A glutamine on an exposed helix sits at the center of this site, with the loops of a nanobody gathered around it in a web of hydrogen bonds. It belongs to the target, a bacterial dinitrogenase iron-molecybdenum cofactor biosynthesis protein. All structures and outcomes here are computed, so they are plausible but unconfirmed by measurement.

Target sequence: MKVAVTSNDGTLQGAVDERFGRCKKLVVYDIGTKAVEVIDNKANMGMAQGAGIQTAQNVVNAGAKTVISGHFGPKAFQVLKAAGIEIYSVANVTVGEAIQRFEQGQLKRLDGADVDSHW

Starting nanobody: QVQLQESGGGLVQAGGSLRLSCTTSGLTDRLNTVSWFRQAPGEEREFVGAIYLSLGVTDYADSVKGRFTISRDNAKNTFYLQMNSLKTEDTAVYYCAAGVKSTSGRVPQRTYWGQGTQVTVSS

Modelled complex:
């Protein structure tokens, strides 16, 4: 099973990039093999629109069934859910810490209807 | 290595319809995203819409939503932009663009552009 984490620099020691659609890299971690793969996620179609959907497509193409980031746009969230991807949110942690907390069952899954209404 | 050719442009009266085609060749089994853009004289290139092939979804700019539809030929690597209820503001050169995976989907997509096709909407 593979987990994708949005990343600033592609390292486990680096911070989670809290903006899902505009993250620079995806770190893809295989829980079974402990293998780490880094995918460059620059938006390169020359447009600001669609970055979240393109990032969601990159998560699916990487074979991940789980994604960890901070903030998800509504279209990105919708397409991730429709693809059967489990969605988790974190703040102020490293990529490695996010993965560790996920493996320990310490992250709360986002499912849209349970998102905090403070927004 | 991916080649894109747009066709179907022309002159049409406001309120009319046109269908643009984007024919792709080359590494077509690795297509990731096909997008349409347009550029009017003196303007910046503007996103029109895209089809995201792994997700099976489409997305559109607000200015064309409900009037334009992107689809794919089931048997071929041809993508369509169906344009209905055309307005004079839709006059532009229309470009298709394709993002492909480089090998296994682990590296950034490369983007390829067509040459463009002129659409002119008269009042």
């Amino acid at each position: 099973m593979k987990v994708a984490v949005t990343s600033n620099d592609g390292t486990l020691q680096g911070a989670v990039d809290e903006r899902f659609g505009r993250c620079k890299k995806l770190v893809v971690y295989d829980i079974g093999t402990k293998a780490v793969e880094v995918i460059d996620n620059k938006a390169n179609m020359g447009m600001a629109q669609g970055a979240g959907i393109q990032t969601a497509q990159n998560v699916v193409n990487a074979g991940a069934k789980t994604v960890i980031s901070g903030h998800f746009g509504p279209k990105a969230f919708q397409v991730l859910k429709a693809a059967g991807i489990e969605i988790y949110s974190v703040a102020n942690v490293t990529v490695g810490e996010a993965i560790q907390r996920f493996e320990q069952g310490q992250l709360k899954r986002l499912d849209g209807a349970d998102v905090d209404s403070h927004w | 290595q991916v080649q894109l050719q747009e066709s179907g442009g022309g002159l049409v009266q406001a309120g009319g319809s046109l269908r643009l085609s984007c024919t792709t060749s080359g590494l077509t089994d690795r297509l990731n995203t096909v997008s349409w853009f347009r550029q009017a004289p003196g303007e910046e290139r503007e996103f029109v819409g895209a089809i995201y092939l792994s997700l099976g979804v489409t997305d559109y700019a607000d200015s064309v939503k409900g009037r334009f539809t992107i689809s794919r030929d089931n048997a071929k690597n041809t993508f369509y932009l169906q344009m209905n209820s055309l307005k004079t503001e839709d006059t532009a050169v229309y470009y298709c663009a394709a993002g492909v995976k480089s090998t296994s989907g682990r590296v950034p997509q490369r983007t390829y552009w067509g040459q463009g096709t002129q659409v002119t909407v008269s009042s």

Numbering runs sequentially along each chain, not by an antibody scheme, and mutations always refer to the binder. The central glutamine is target Gln57, met by the binder's CDR1 and CDR2 loops. Near it, the target offers a polar group of Gln54, Asn58 and Asn61, and a hydrophobic patch of Ile53, Ala56, Val60 and Val79 bordered by Lys75.

The first step makes Y52F, G99L and Q109F. In CDR2, Tyr52 rests on target Ile53, Gln54 and Gln57. In CDR3, Gly99 has no stable partner and Gln109 hydrogen-bonds to target Asn58. Predicted affinity is about unchanged, and the starting design stays. Leu99 reaches target Met45 and Gln54, but Phe52 loses Gln57 and Phe109 only leans on Asn58, so gains and losses may cancel.

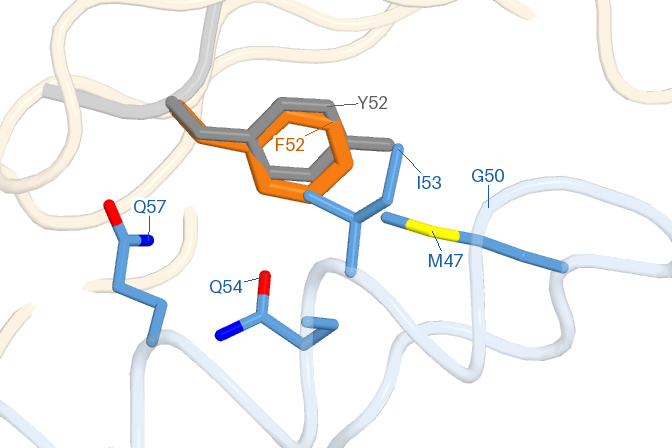
Y52F beside target Ile53, Gln54 and Gln57, with the old side chain gray, the new one orange and target residues blue. Throughout, dashed lines are the polar contacts of just the one model drawn; the description keeps to bonds found in a majority of the models.

Next come D59E, A97Y and Q109N. Asp59 in CDR2 touches target Ile53 and forms a salt bridge with Lys75, Ala97 has no lasting contact, and Gln109 bonds to target Asn58. The variant is expected to be a weaker binder and is dropped. It docks differently, with Glu59 at target Thr11, Leu12 and Gln13, and Asn109 at target Glu97. Both keep their chemistry while changing length, which suggests that reach matters.

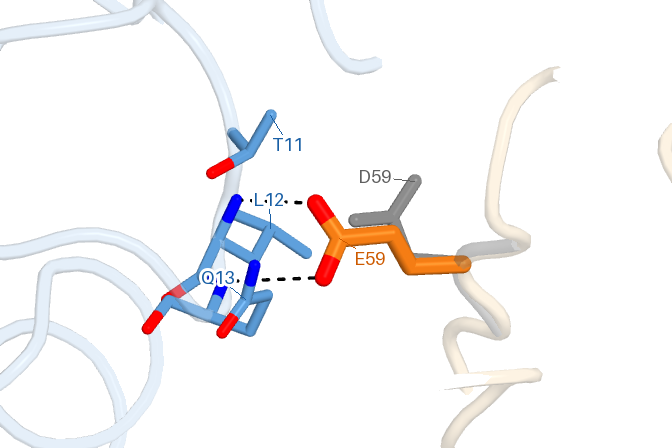
D59E near target Thr11, Leu12 and Gln13, with the old binder laid onto the new pose.

The third step combines Y52F, S54I and T111S. Tyr52 lies along the central helix, Ser54 touches target Gln57 and hydrogen-bonds to Asn61, and Thr111 has no steady partner. These mutations are predicted to strengthen binding, giving a new best design so far. Phe52 adds target Gly50 to its contacts, Ile54 lies against Gln57 and Asn61, and Ser111 meets target Met45. Added packing may outweigh the side-chain hydrogen bonds lost at binder positions 32 and 54, though no single mutation can take the credit.

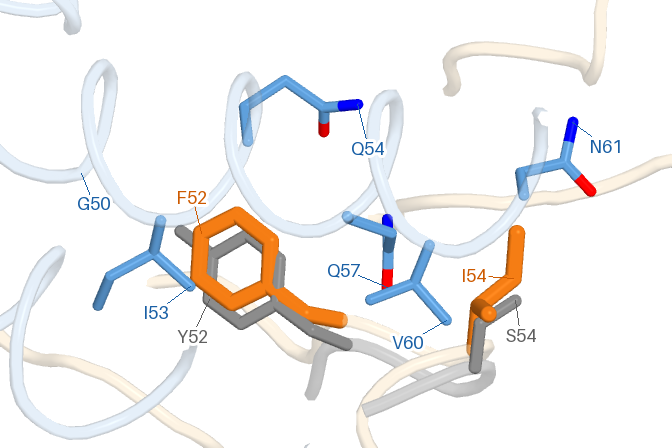
Y52F and S54I along target Gly50, Ile53, Gln54, Gln57 and Asn61.

On that background, R30S in CDR1 joins G99L and V107I in CDR3. None of the old residues holds a steady contact. The set is expected to enhance affinity, and all three are carried forward. Only Leu99 reaches the target, at Gln54, while binder Asn32 gains hydrogen bonds to target Gln54 and Gln57. Leucine may fill space that glycine leaves open, although it also appears in the neutral first step.

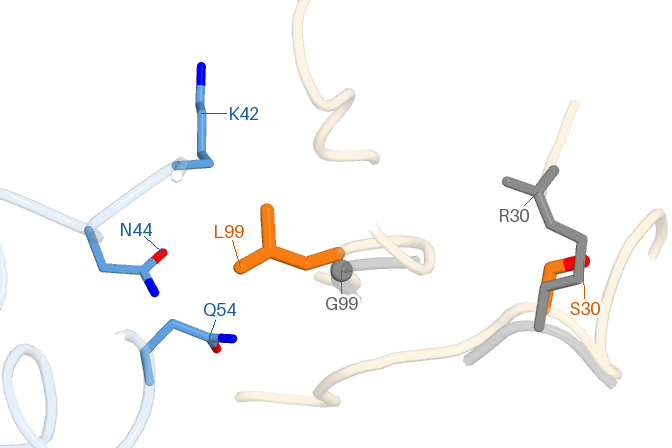
G99L and R30S, with target Lys42, Asn44 and Gln54.

The fifth step tries F52W, D59G and I107K. Phe52 covers target Gly50, Ile53, Gln54 and Gln57, Asp59 pairs with target Lys75, and Ile107 has no regular partner. This is expected to be a far weaker binder, so the best design so far stands. The pose shifts, and none of the new residues settles on the target. Tryptophan may be too bulky here, and glycine cannot supply the salt bridge.

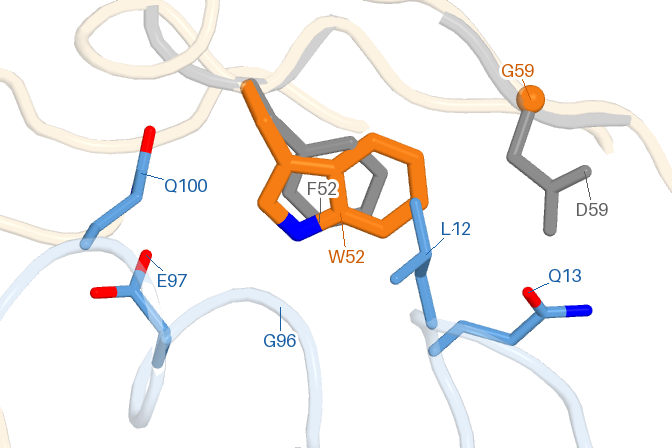
F52W and D59G with target Leu12, Gln13 and Glu97, the old binder overlaid on the new pose.

L55D, L99Y and P108K follow. Leu55 in CDR2 sits against target Gln57, Val60 and Val79, Leu99 touches target Gln54, and Pro108 grazes target Asp40. The combination is predicted to weaken binding sharply and is discarded. No reliable pose emerges, so there are no new contacts to read. One likely cost is placing aspartate against valines, where its charge would shed water and find no partner.

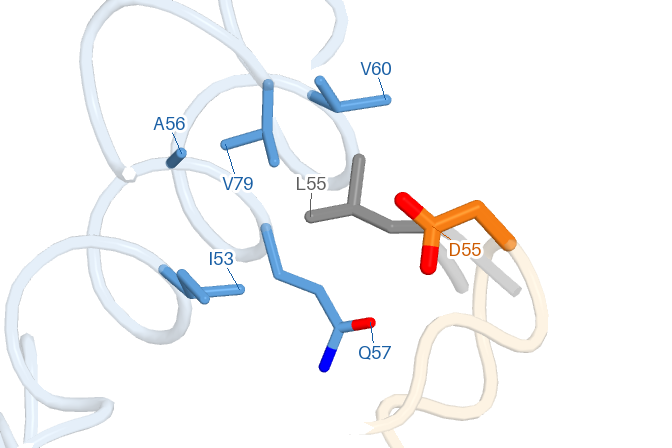
L55D laid onto the earlier pose, among target Ile53, Gln57, Val60 and Val79.

The seventh step brings T33S, L55E and D59Y. Thr33 in CDR1 hydrogen-bonds to target Gln54 and Gln57, Leu55 covers the hydrophobic patch, and Asp59 holds the salt bridge. Affinity is expected to be greatly reduced, and the variant, whose placement is uncertain, is set aside. Glutamate is longer than aspartate but probably brings the same mismatch to the patch, while tyrosine offers target Lys75 no opposite charge.

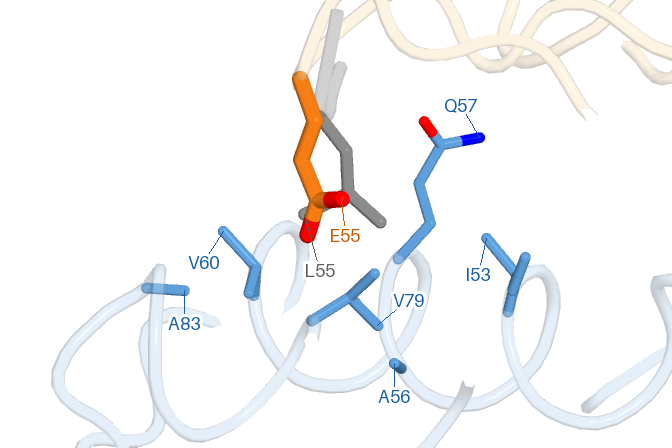
L55E on the earlier pose, with target Ile53, Val60, Val79 and Ala83.

N32Y, F52V and D59E are then made together. Asn32 hydrogen-bonds to target Gln54, Gln57 and Asn58, Phe52 lies on the helix, and Asp59 meets target Ile53 and Lys75. The result is expected to be a much weaker binder and is not kept. Without a dependable pose the cause is a guess, but valine covers less surface than a ring, and tyrosine may crowd the polar cluster.

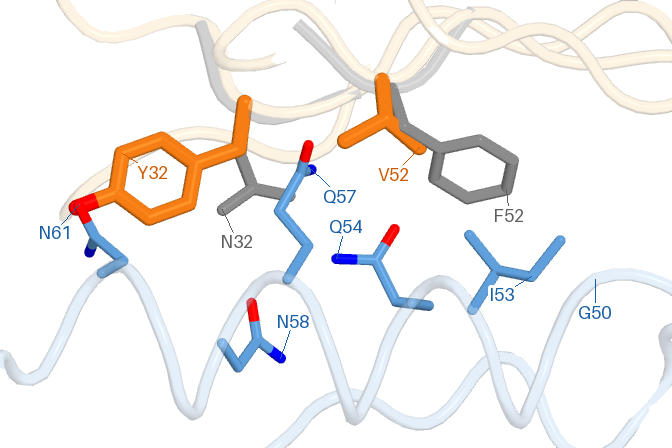
N32Y and F52V on the earlier pose, beside target Ile53, Gln54, Gln57 and Asn58.

The ninth step introduces F52I, L99Y and S102Y. Phe52 and Leu99 both touch target Gln54, while Ser102 only brushes target Asn61. Binding is predicted to weaken greatly, and the best design so far is retained. The model finds no convincing arrangement. Isoleucine is hydrophobic but lacks a flat face to lay on the helix, though the added tyrosines could also be responsible.

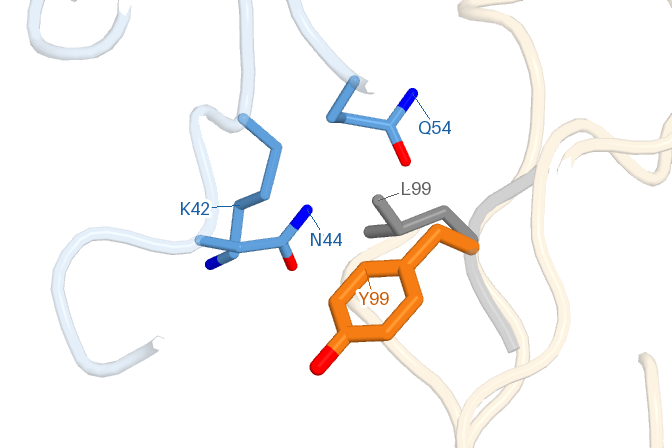
L99Y on the earlier pose, near target Lys42, Asn44 and Gln54.

N32R, I54T and L55I alter residues whose backbones all bond to target Gln57. Their side chains serve the polar cluster, target Asn61 and the hydrophobic patch, respectively. This step is expected to reduce affinity substantially and is rejected. Thr54 gains a hydrogen bond to Asn61, but Arg32 loses the side-chain bonds of asparagine, and Ile55 loses both target Val79 and its backbone bond to Gln57. Isoleucine branches closer to the backbone than leucine, which may spoil the fit despite their equal size.

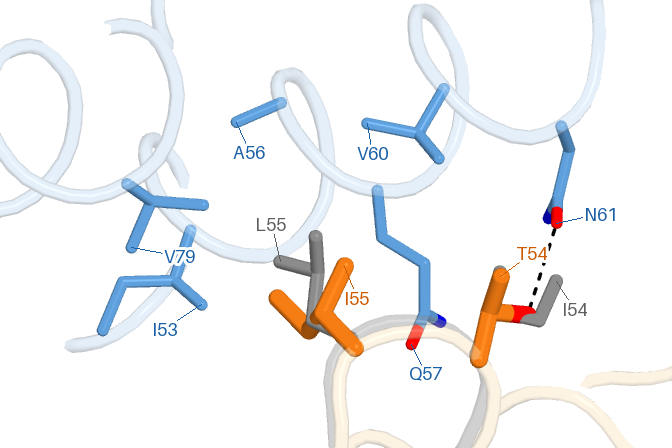
L55I and I54T with target Gln57, Val60, Asn61 and Val79.

The eleventh step makes F52T, L99H and Q109N. Phe52 spans the helix from target Gly50 to Gln57, Leu99 rests on Gln54, and Gln109 lightly touches target Asp40 and Asn58. A far weaker binder is expected, and nothing is carried forward. No pose can be trusted, but replacing hydrophobic side chains with more polar ones plausibly removes useful packing around Gln54.

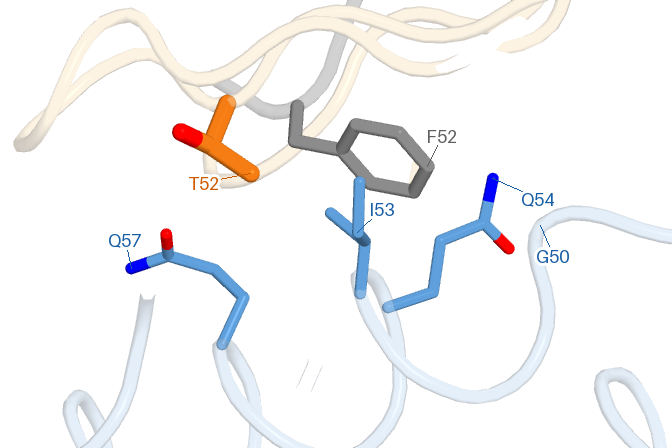
F52T beside target Gly50, Ile53, Gln54 and Gln57.

In the twelfth step, F52L accompanies T103G and G105N in CDR3. Phe52 has its usual helix contacts, Thr103 has no stable partner, and Gly105 skims target Val38 and Ile39. The mutations are predicted to weaken binding severely and are dropped, with the docking left unresolved. Leucine may be a poor substitute for the ring, although moving a glycine could also reshape CDR3.

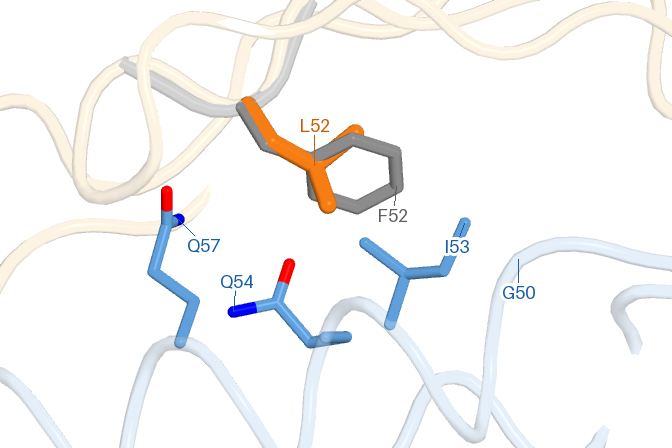
F52L on the earlier pose, against target Gly50, Ile53, Gln54 and Gln57.

Next are L55V, D59K and S111G. Leu55 occupies the hydrophobic patch, Asp59 pairs with target Lys75, and Ser111 has no steady contact in the best design so far. The changes are expected to reduce affinity and are not adopted. Val55 keeps the partners of leucine, and Gly111 grazes target Met45. Lys59 still touches target Ile53 but loses the salt bridge, making the charge reversal the likeliest cost.

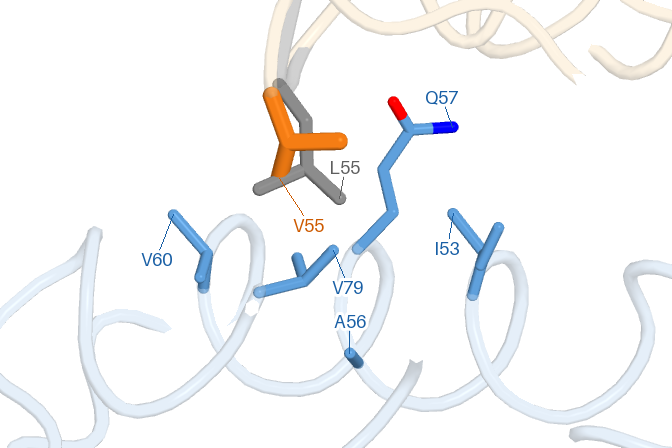
L55V among target Ile53, Ala56, Gln57, Val60 and Val79.

The fourteenth step combines N32T, P108T and S111F. Asn32 bonds to target Gln54, Gln57 and Asn58, Pro108 just reaches target Asp40, and Ser111 is unengaged. This variant is expected to be a stronger binder and becomes the best design so far. Thr32 retains only the backbone bond to Gln57, Thr108 brushes target Ala43, and Phe111 settles on target Met47. Elsewhere, binder Leu55, Val57 and Lys101 gain contacts with target Ile53, Val79 and Asn61, respectively. Aromatic rings pair well with methionine, and the extra packing may more than repay the lost hydrogen bonds.

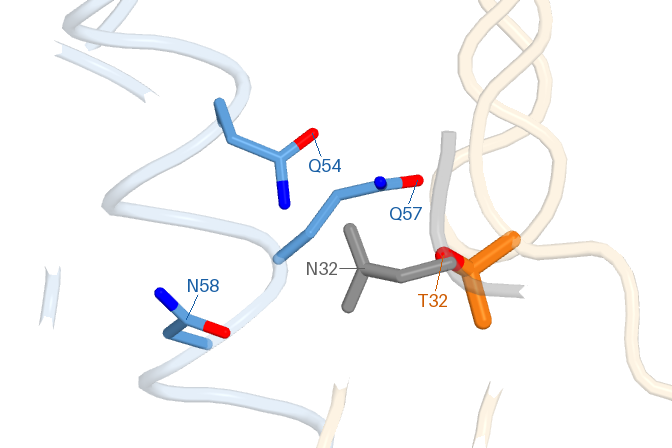
N32T beside target Gln54, Gln57 and Asn58.

From this design come F52S, I54Q and I107N. Phe52 now also reaches target Met47, Ile54 lies on target Gln57 and Asn61, and Ile107 has come to rest on target Gln57, Asn58 and Asn61. Binding is predicted to weaken markedly, so the mutations are discarded. No credible pose remains, perhaps because these polar side chains cannot replace the nonpolar cover over the helix.

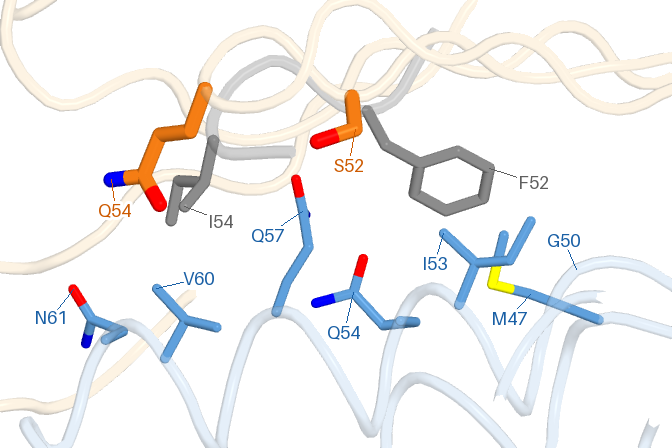
F52S and I54Q on the earlier pose, with target Met47, Ile53, Gln57 and Asn61.

The sixteenth step makes K101R, R106I and Q109F in CDR3. Lys101 bonds to target Asn61, Arg106 forms a salt bridge with target Glu37, and Gln109 bonds to the target backbone at Asp40, Lys42 and Ala43. Affinity is expected to stay about level, leaving the best design so far in place. Arg101 only grazes Asn61, while Ile106 lies on target Val38 and Phe109 on target Ile39 and Asn58. New packing along this strand appears to offset the lost polar contacts.

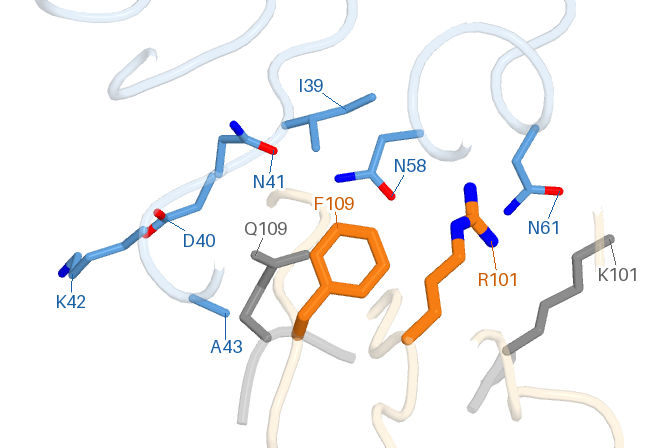
Q109F and K101R with target Ile39, Asp40, Asn58 and Asn61.

Another step tries S35Y, F52L and F111L. Ser35 lightly touches target Met47, Phe111 rests against it, and Phe52 spans Met47 and the helix. The set is expected to reduce affinity greatly and is not kept. The binder cannot be placed with confidence. Losing both rings around Met47 is a plausible cause, as is crowding by Tyr35.

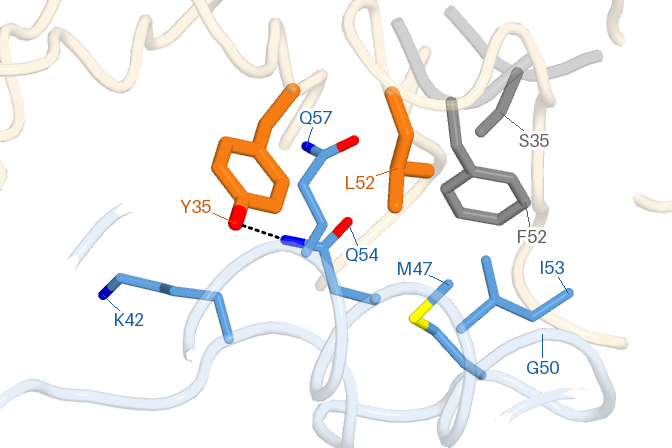
F52L and S35Y with target Met47, Gly50, Ile53 and Gln54.

The best design overall comes from the fourteenth step and carries R30S, N32T, Y52F, S54I, G99L, V107I, P108T and T111F. Its interface is modelled with confidence, and it is expected to be a far stronger binder than the starting nanobody.

Final sequence: QVQLQESGGGLVQAGGSLRLSCTTSGLTDSLTTVSWFRQAPGEEREFVGAIFLILGVTDYADSVKGRFTISRDNAKNTFYLQMNSLKTEDTAVYYCAALVKSTSGRITQRFYWGQGTQVTVSS

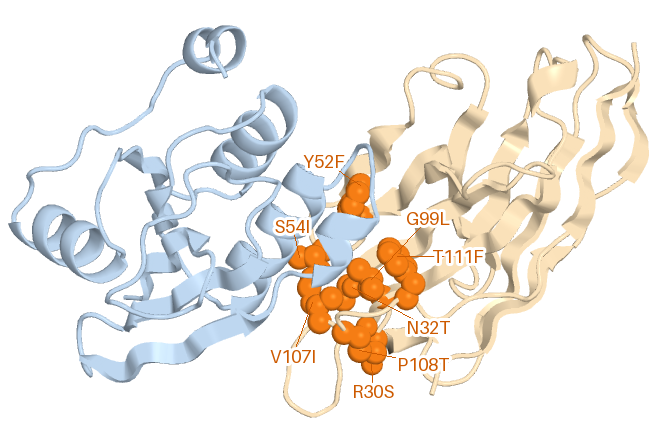
The final complex, with the target pale blue, the binder pale orange and side chains that differ from the start as orange spheres.

The predictions favor a binder that surrounds target Gln57 with hydrogen bonds, from the backbone at binder positions 32 and 53 to 55 and from Thr33. Around that anchor they favor phenylalanine at 52 to lie on the helix, leucine at 55 for the hydrophobic patch, and aspartate at 59 opposite target Lys75. Hydrophobic side chains at binder positions 54, 99 and 107, and a ring at 111 against target Met47, accompany the predicted gains. Binder positions 101, 106 and 109 seem more tolerant, with packing able to stand in for polar bonds.

The predictions disfavor nonaromatic residues or tryptophan at 52, acidic or beta-branched residues at 55, replacements for Asp59, and bulky side chains at 32. Because every step changes several residues together, these preferences are inferred from recurring patterns, and none is established by an isolated mutation.